The target is a DUF4325 domain-containing protein from Candidatus Peregrinibacteria, possibly a single domain of the full protein. The binder is an antibody Fv, with residues numbered sequentially along each chain.

Target sequence: MILLMRNFGEKLDSRPAGREAWLAMQPRLREISPEEKMTLDFDGVLLLTPSFADEFVTRLLTEYPQRVILKSTNRNVTVQKTLEFLRETWERKPDMQ

Starting antibody: VH: QVQLQQSDAELVKPGASVKISCKASGYIFTDYDMHWAKQKPEQGLEWIGYIDPENGNTKYNEKFKGKATLTADKSSSTAYMQLNSLTSEDSAVYFCKRGALVHWGQGTTLTVSS VL: DIQMTQSPASLSVSVGETVTITCRASENIGFYIAWYQQKQGKSPQLLVYADGLRKDGVPSRFSGSGSGTQYSLKINSLQSEDFGSYYCQHADKNGSTFGGGTRLEIK

Predicted starting complex, target first:
């Protein structure tokens, strides 16, 4: 499964927006196969704050361990810095492309 | 469970060298940089530097260049910090850290005394 | 090098009061800040970080705020177990800088 994060907006910049994105994905997440990996593609995202990322990315990594790939994380400096800062709090480093 | 176990306290004479170890468990050792910090009594914390255990690359706080040398052994999941030409100013507690923020070792007390 | 100027250096307050500790960065550091509590003889423990995130298990009376060059740690309704030292930290790929610390004493 590939998820274009810009589908939630170009600026992913609040906890409420992260929560809305999380809720919008629940029907699709309930139907994924047990072996299926999820790719979060950050291409086209202009701003990512730690609180949005914590509500969505951190939560996804926690609920679907070792099944999450982060892609296009070096295309925007705020995306890169936010994900680098938050990964300090994660138990394992996700696959980053 | 991420754990960082540091070597025991050291009492050394001025001019000597010491090597402090930090054994990591509970994560993939090469996934995160290993950082080191110094804390003198009553003076707070100073960042010393980090090592990337994957490739051995280091970055040092300018204040500690020539004083500290950071190494890592992938096969034992252990990071090391060597401190050279010790003086009383090197007496402190030294911490290793997985990355910059969350996981700290228990600290190693170094006392430099004549 | 980024410098972190932390104030106050020490503070004596009563249980139940609200405490604010501040850090000023020498340049804009965005959300890349962390706050620690340290008990005597122990390692620092992460409290709050980034844009107001709280480490799991940290009581909600601890909150972080700020942006640009001005940052604060707030402790509402201070408890007796909150005494100790507090540090701010900026960190990025180039290194790390700590504030000078704040010793919080119960009056």
């Amino acid at each position: 499964m590939i998820l274009l994060m810009r589908n939630f907006g170009e600026k992913l910049d609040s906890r409420p927006a992260g929560r809305e994105a999380w809720l919008a994905m629940q029907p699709r997440l309930r139907e994924i196969s047990p072996e299926e990996k999820m790719t979060l593609d950050f291409d086209g995202v202009l701003l990512l704050t730690p609180s949005f990322a914590d509500e969505f990315v951190t939560r996804l990594l926690t609920e679907y361990p070792q099944r999450v790939i982060l892609k296009s994380t070096n295309r925007n400096v705020t995306v890169q810095k936010t994900l680098e800062f938050l990964r300090e709090t994660w138990e394992r480093k996700p696959d980053m492309q | 469970q991420v754990q960082l176990q540091q070597s025991d306290a050291e009492l050394v004479k001025p001019g000597a060298s010491v090597k402090i170890s930090c054994k990591a468990s509970g994560y993939i050792f090469t996934d995160y940089d290993m950082h080191w910090a110094k804390q003198k009594p009553e003076q707070g914390l100073e960042w010393i530097g980090y090592i990337d255990p994957e490739n051995g690359n280091t970055k040092y706080n300018e204040k500690f260049k020539g004083k500290a040398t950071l190494t890592a052994d992938k096969s034992s999941s252990t990071a090391y910090m060597q401190l050279n030409s010790l003086t009383s100013e090197d007496s402190a507690v030294y911490f290793c850290k997985r990355g910059a923020l969350v996981h700290w070792g228990q600290g190693t007390t170094l006392t430099v005394s004549s | 090098d980024i410098q972190m100027t932390q104030s106050p250096a020490s503070l004596s307050v009563s249980v139940g009061e609200t405490v604010t500790i501040t850090c000023r960065a020498s340049e804009n550091i965005g959300f890349y800040i962390a706050w620690y509590q340290q008990k005597q003889g122990k390692s620092p423990q992460l409290l709050v970080y980034a844009d107001g995130l709280r480490k799991d298990g940290v009581p909600s009376r601890f909150s972080g705020s700020g942006s640009g060059t001005q940052y604060s740690l707030k402790i509402n309704s201070l408890q007796s177990e909150d005494f100790g030292s507090y540090y701010c930290q900026h960190a990025d790929k180039n290194g790390s800088t700590f504030g000078g610390g704040t010793r919080l004493e119960i009056k």

The site includes a helical stretch from Lys81 to Thr89, the loop from Trp90 to Lys93, and a neighboring patch of Arg15, Thr49, Pro50, Ser51 and Asp54. All structures and binding effects here, however plausible, are computed and have not been measured.

## Light-chain Ile33

What happens when light-chain isoleucine 33 changes to tyrosine? The candidate is predicted to bind more tightly than the starting design and becomes the current lead.

Both side chains only graze the target's Phe85, so direct contact explains little. Nearby, light-chain Tyr32 gains a hydrogen bond to target Thr82, while heavy-chain Asp31 loses its backbone hydrogen bond to Arg87. The larger ring may act indirectly, by adjusting its loop.

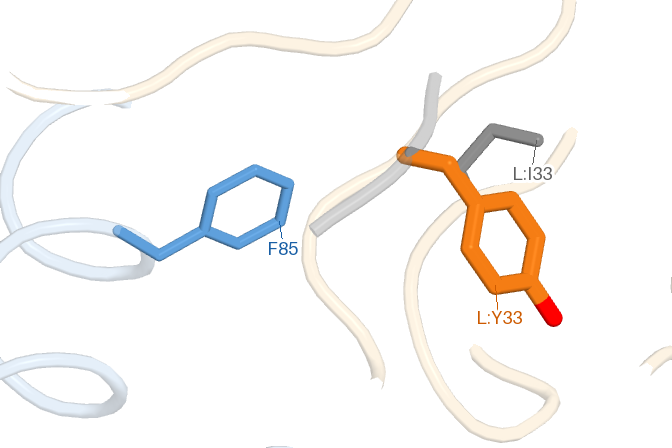
Light-chain isoleucine 33 to tyrosine beside Phe85, with the old side chain gray, the new one orange and target residues blue. These views use one predicted model apiece and draw its polar contacts as dashes; a bond that most other predictions lack is treated as absent in the text.

## Heavy-chain Arg98

How does heavy-chain arginine 98 to phenylalanine fare? It scores far below the current lead.

Arginine, in CDR-H3, hydrogen-bonds to the target backbone at Glu88, Trp90 and Glu91, where the helix gives way to a loop. Helix ends expose carbonyl oxygens that suit a positively charged donor. Phenylalanine's ring cannot supply those bonds and only brushes Glu88 and Trp90, which probably explains the drop.

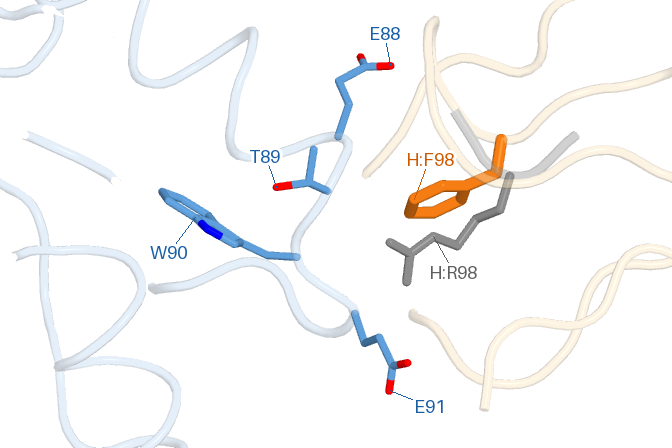
Heavy-chain arginine 98 to phenylalanine, with target Glu88 through Glu91.

## Heavy-chain Arg98 and Gly99

What about heavy-chain arginine 98 to tyrosine together with glycine 99 to glutamate? This pair is far less likely to bind, by the model.

The complex cannot be placed reliably, so the new contacts are unknown. Arginine's backbone bonds are given up again, and an acid replaces a glycine that lay near the target's acidic Glu88. Either could hurt.

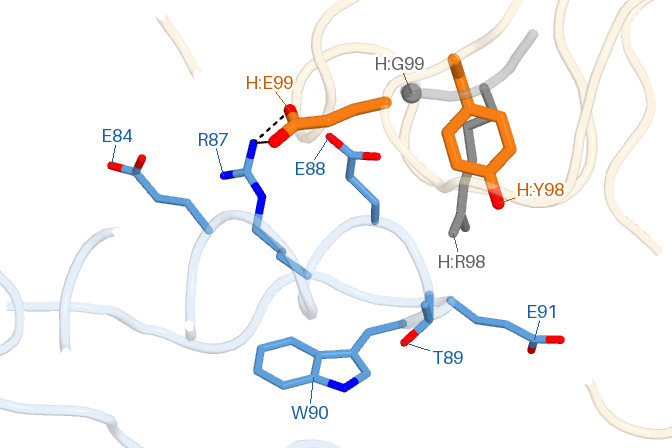
Heavy-chain arginine 98 to tyrosine and glycine 99 to glutamate, with target Glu84 and Arg87 through Glu91.

## Heavy-chain Leu101 and light-chain Tyr32

Does anything change with heavy-chain leucine 101 to tyrosine plus light-chain tyrosine 32 to phenylalanine? Predicted affinity stays about level, and the current lead is kept.

Like leucine, Tyr101 rests against target Phe85 and Glu88, and it adds a backbone hydrogen bond to Glu88. Light-chain Phe32, lacking a hydroxyl, trades the hydrogen bond to Thr82 for packing and stays against Lys81 and Phe85. The effects may offset each other, or both may be small.

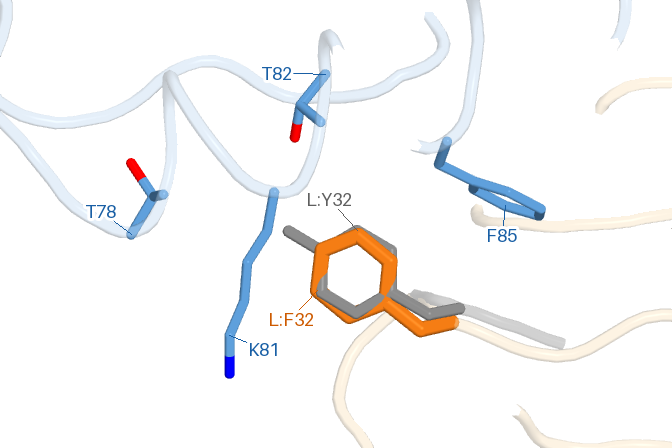
Light-chain tyrosine 32 to phenylalanine, with target Thr78, Lys81, Thr82 and Phe85.

## Heavy-chain Tyr32

What does heavy-chain tyrosine 32 to tryptophan do? It is expected to enhance affinity, and this candidate takes over as the current lead.

In CDR-H1, tyrosine hydrogen-bonded to the target backbone at Arg87 and Trp90 and packed against Arg87 and Arg92. Tryptophan keeps the Arg87 bond and lies along Glu91, Arg92 and Lys93. Its broader ring plausibly covers this loop better, outweighing the lost Trp90 bond and the loss of heavy-chain Arg98's bond to Glu91.

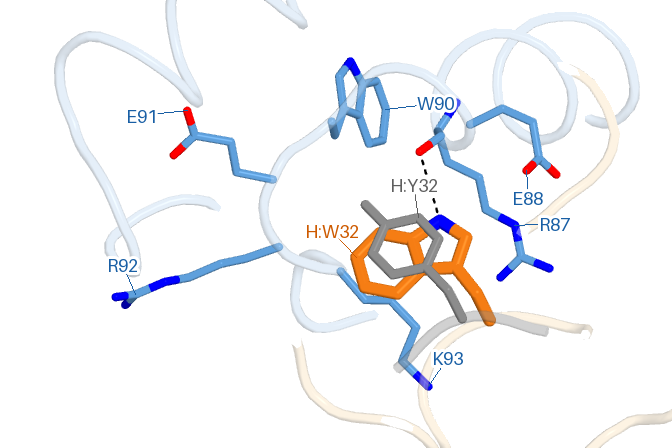
Heavy-chain tyrosine 32 to tryptophan, with target Arg87, Glu88 and Trp90 through Lys93.

## Light-chain Lys93

Where does light-chain lysine 93 to tyrosine land? The candidate scores below the current lead.

The CDR-L3 lysine skimmed target Glu84, whereas tyrosine packs against Lys81. That new contact evidently does not pay, perhaps because a loose attraction between lysine and glutamate disappears.

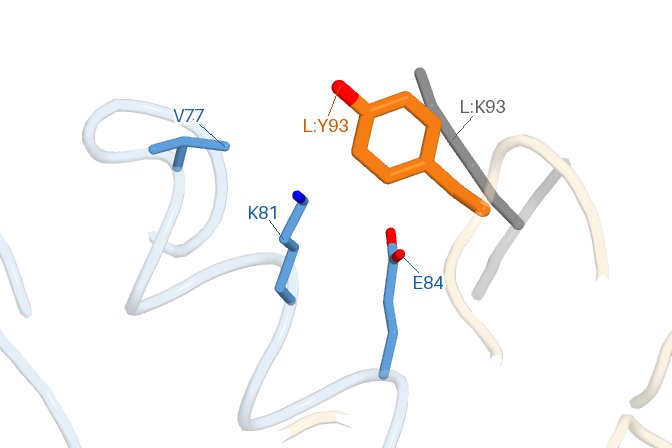
Light-chain lysine 93 to tyrosine, with target Val77, Lys81 and Glu84.

## Light-chain Leu53

What follows from light-chain leucine 53 to alanine? The substitution is expected to reduce affinity sharply.

Leucine, in CDR-L2, covers target Pro50, Ser51 and Asp54, but alanine hardly reaches Arg15 and Asp54. Light-chain Tyr49 picks up contacts with Asp54 and Leu86, while heavy-chain Arg98 loses its bond to Glu88. A methyl group seems too small to replace leucine's packing.

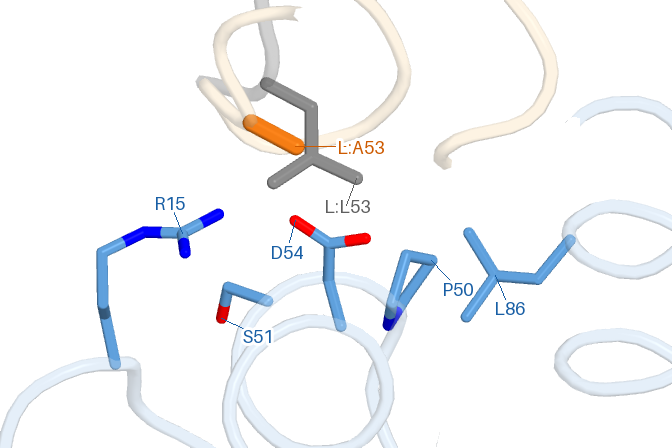
Light-chain leucine 53 to alanine, with target Arg15, Pro50, Ser51, Asp54 and Leu86.

## Heavy-chain Leu101 and light-chain Asp51

How do heavy-chain leucine 101 to valine and light-chain aspartate 51 to glycine do together? The candidate is predicted to bind much more weakly.

Valine keeps target Phe85 but exchanges packing on Glu88 for a backbone hydrogen bond. Aspartate sat against Pro50 and hydrogen-bonded to both the side chain and backbone of Ser51, while glycine makes no lasting contact. Heavy-chain Trp32 and light-chain Tyr32 also lose hydrogen bonds. The cost cannot be assigned to either substitution alone.

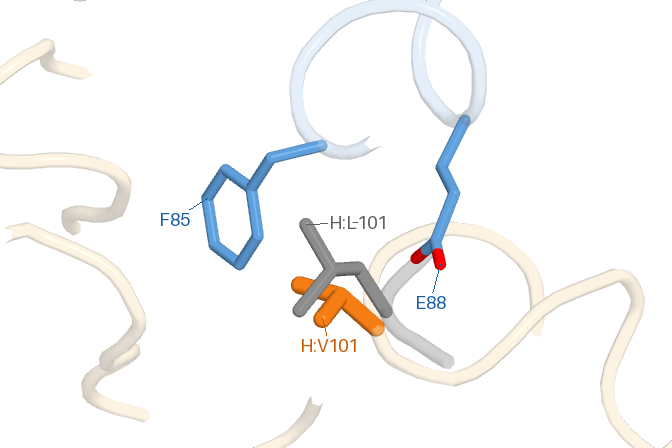
Heavy-chain leucine 101 to valine, with target Phe85 and Glu88.

## Light-chain Leu53 again

What is the effect of light-chain leucine 53 to glutamate? It scores far below the current lead.

Glutamate forms a salt bridge with target Arg15, but brings its negative charge close to Asp54 and gives up leucine's packing. Heavy-chain Arg98 again loses its Glu88 bond. Together with the alanine result, this suggests that nonpolar bulk matters more here than a charge pair.

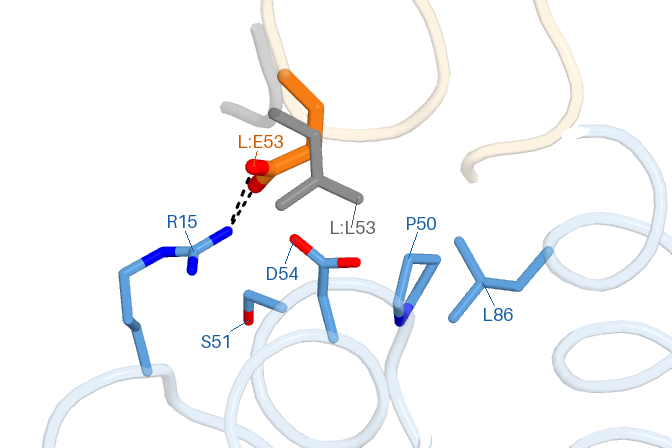
Light-chain leucine 53 to glutamate, with target Arg15, Pro50, Ser51, Asp54 and Leu86.

## Light-chain Tyr32 and Lys55

What comes of light-chain tyrosine 32 to glutamine with lysine 55 to arginine? The pair is more likely to bind, by the model, and both substitutions enter the current lead.

Glutamine keeps the packing on target Phe85 but lets go of Lys81 and Thr82. Light-chain Phe31 leaves Thr49 and settles against Lys81, Thr82 and Phe85, possibly using the vacated room. Arg55 just reaches Thr89, where lysine had no stable contact. Neither substitution can be credited separately.

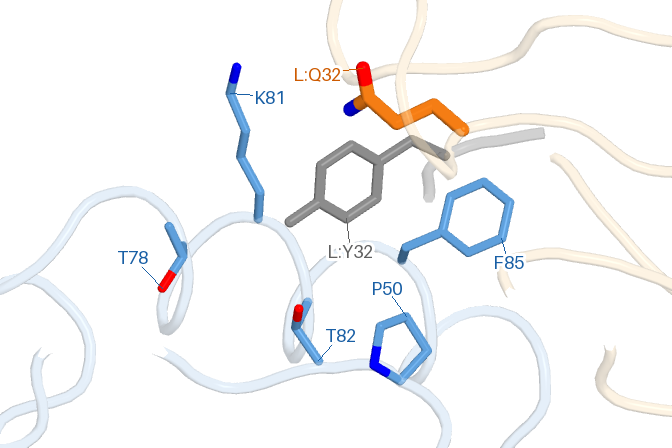
Light-chain tyrosine 32 to glutamine, with target Pro50, Thr78, Lys81, Thr82 and Phe85.

## Light-chain Tyr33 and Asp51

How does the model treat light-chain tyrosine 33 to phenylalanine plus aspartate 51 to lysine? It predicts weaker binding than for the current lead.

Phenylalanine grazes target Phe85 just as tyrosine did. Lysine loses aspartate's hold on Pro50 and Ser51, and heavy-chain Trp32 loses its Arg87 bond, although light-chain Tyr49 gains contacts with Asp54 and Leu86. Removing the aspartate is the likelier cause, but it is not tested alone.

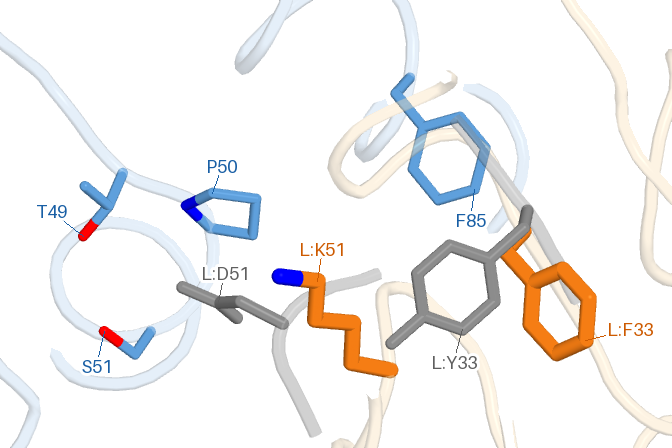
Light-chain aspartate 51 to lysine and tyrosine 33 to phenylalanine, with target Thr49, Pro50, Ser51 and Phe85.

## Light-chain Ala91

Does light-chain alanine 91 to histidine make a difference? It scores about even with the current lead, which stays in place.

Alanine lightly touches target Phe85, and histidine adds only a glancing contact with Glu88. Heavy-chain Trp32 swaps its Arg87 bond and Glu91 contact for packing on Arg87. There appears to be room for the ring, but little for it to grip.

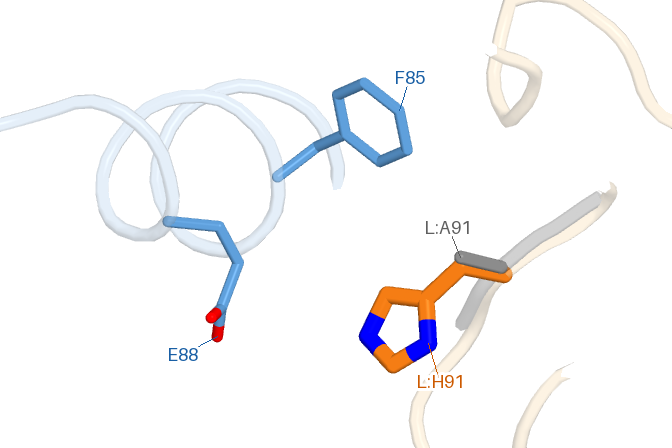
Light-chain alanine 91 to histidine, with target Phe85 and Glu88.

## An aromatic at heavy-chain 101

What if heavy-chain leucine 101 becomes phenylalanine? A large fall in affinity is predicted.

Both residues pack against target Phe85 and Glu88, so the contacts do not explain it. Size alone is not a sufficient answer either, since tyrosine was tolerated here, albeit with a second substitution and in an earlier lead.

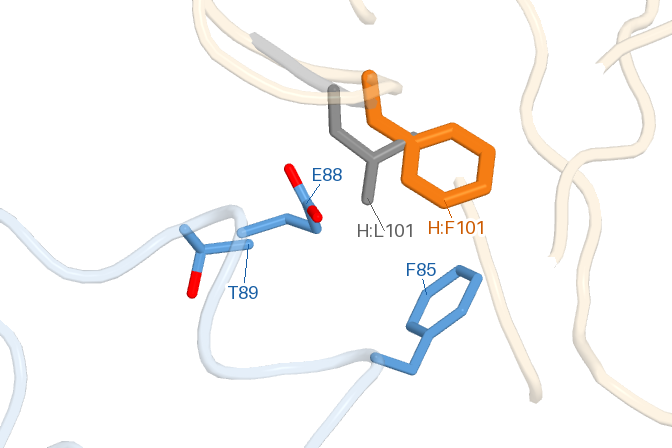
Heavy-chain leucine 101 to phenylalanine, with target Phe85, Glu88 and Thr89.

## An amide at heavy-chain 101

And heavy-chain leucine 101 to asparagine? This candidate is much less likely to bind, by the model.

Asparagine is close to leucine in shape but polar, and it only skims target Phe85, Glu88 and Thr89. Heavy-chain Trp32 also loses its Arg87 bond, and light-chain Phe31 slips off Lys81. An amide is probably a poor partner for the nonpolar face of Phe85.

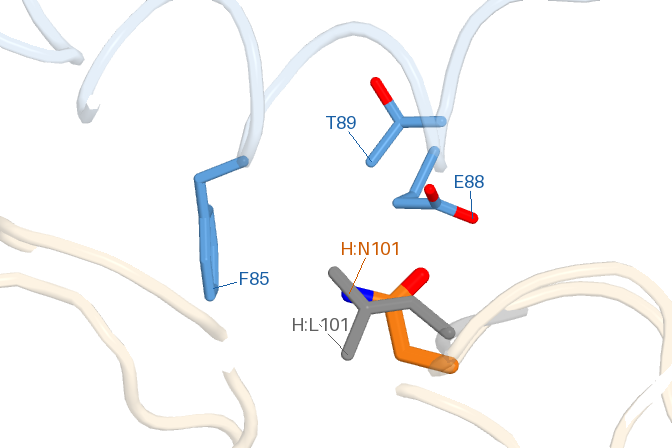
Heavy-chain leucine 101 to asparagine, with target Phe85, Glu88 and Thr89.

## Glycine at heavy-chain 101

What does heavy-chain leucine 101 to glycine bring? It is expected to reduce affinity greatly.

With no side chain, the position loses its contact with target Phe85 and Glu88. Light-chain Phe31 leaves Lys81 and Thr82, and heavy-chain Trp32 loses its Arg87 bond, suggesting that leucine helps seat the wider interface.

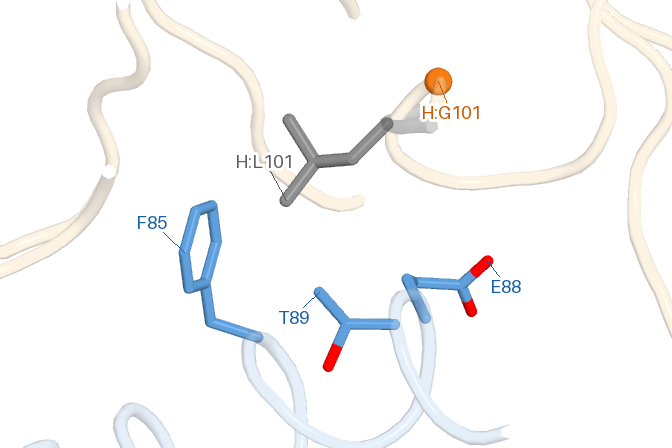
Heavy-chain leucine 101 to glycine, with target Phe85, Glu88 and Thr89.

## What this target wants

The best design carries heavy-chain tyrosine 32 to tryptophan, along with light-chain tyrosine 32 to glutamine, isoleucine 33 to tyrosine and lysine 55 to arginine. It scores far above the starting design, with a confidently modelled interface.

Final antibody: VH: QVQLQQSDAELVKPGASVKISCKASGYIFTDWDMHWAKQKPEQGLEWIGYIDPENGNTKYNEKFKGKATLTADKSSSTAYMQLNSLTSEDSAVYFCKRGALVHWGQGTTLTVSS VL: DIQMTQSPASLSVSVGETVTITCRASENIGFQYAWYQQKQGKSPQLLVYADGLRRDGVPSRFSGSGSGTQYSLKINSLQSEDFGSYYCQHADKNGSTFGGGTRLEIK

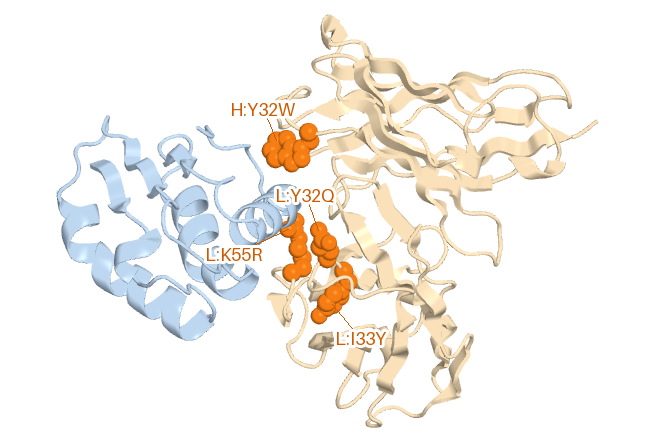
The final complex, with the target pale blue, the binder pale orange and side chains that differ from the start as orange spheres.

At the end of the target's helix, the predictions favor heavy-chain Arg98 donating hydrogen bonds to the backbone and heavy-chain Trp32 spreading across the Trp90 to Lys93 loop. Target Phe85 is best surrounded by heavy-chain Leu101 and light-chain Phe31, Gln32, Tyr49 and Ala50, with light-chain Tyr33 at the margin. At Pro50 and Ser51, the model prefers the nonpolar bulk of light-chain Leu53 and probably the hydrogen-bond acceptor Asp51, whose replacements were tested only in pairs.

The predictions argue against aromatics at heavy-chain 98, against glycine, asparagine or phenylalanine at heavy-chain 101, and against tyrosine in place of light-chain Lys93. They also disfavor shrinking light-chain Leu53 or making it acidic beside the target's Asp54, even when that gains a salt bridge.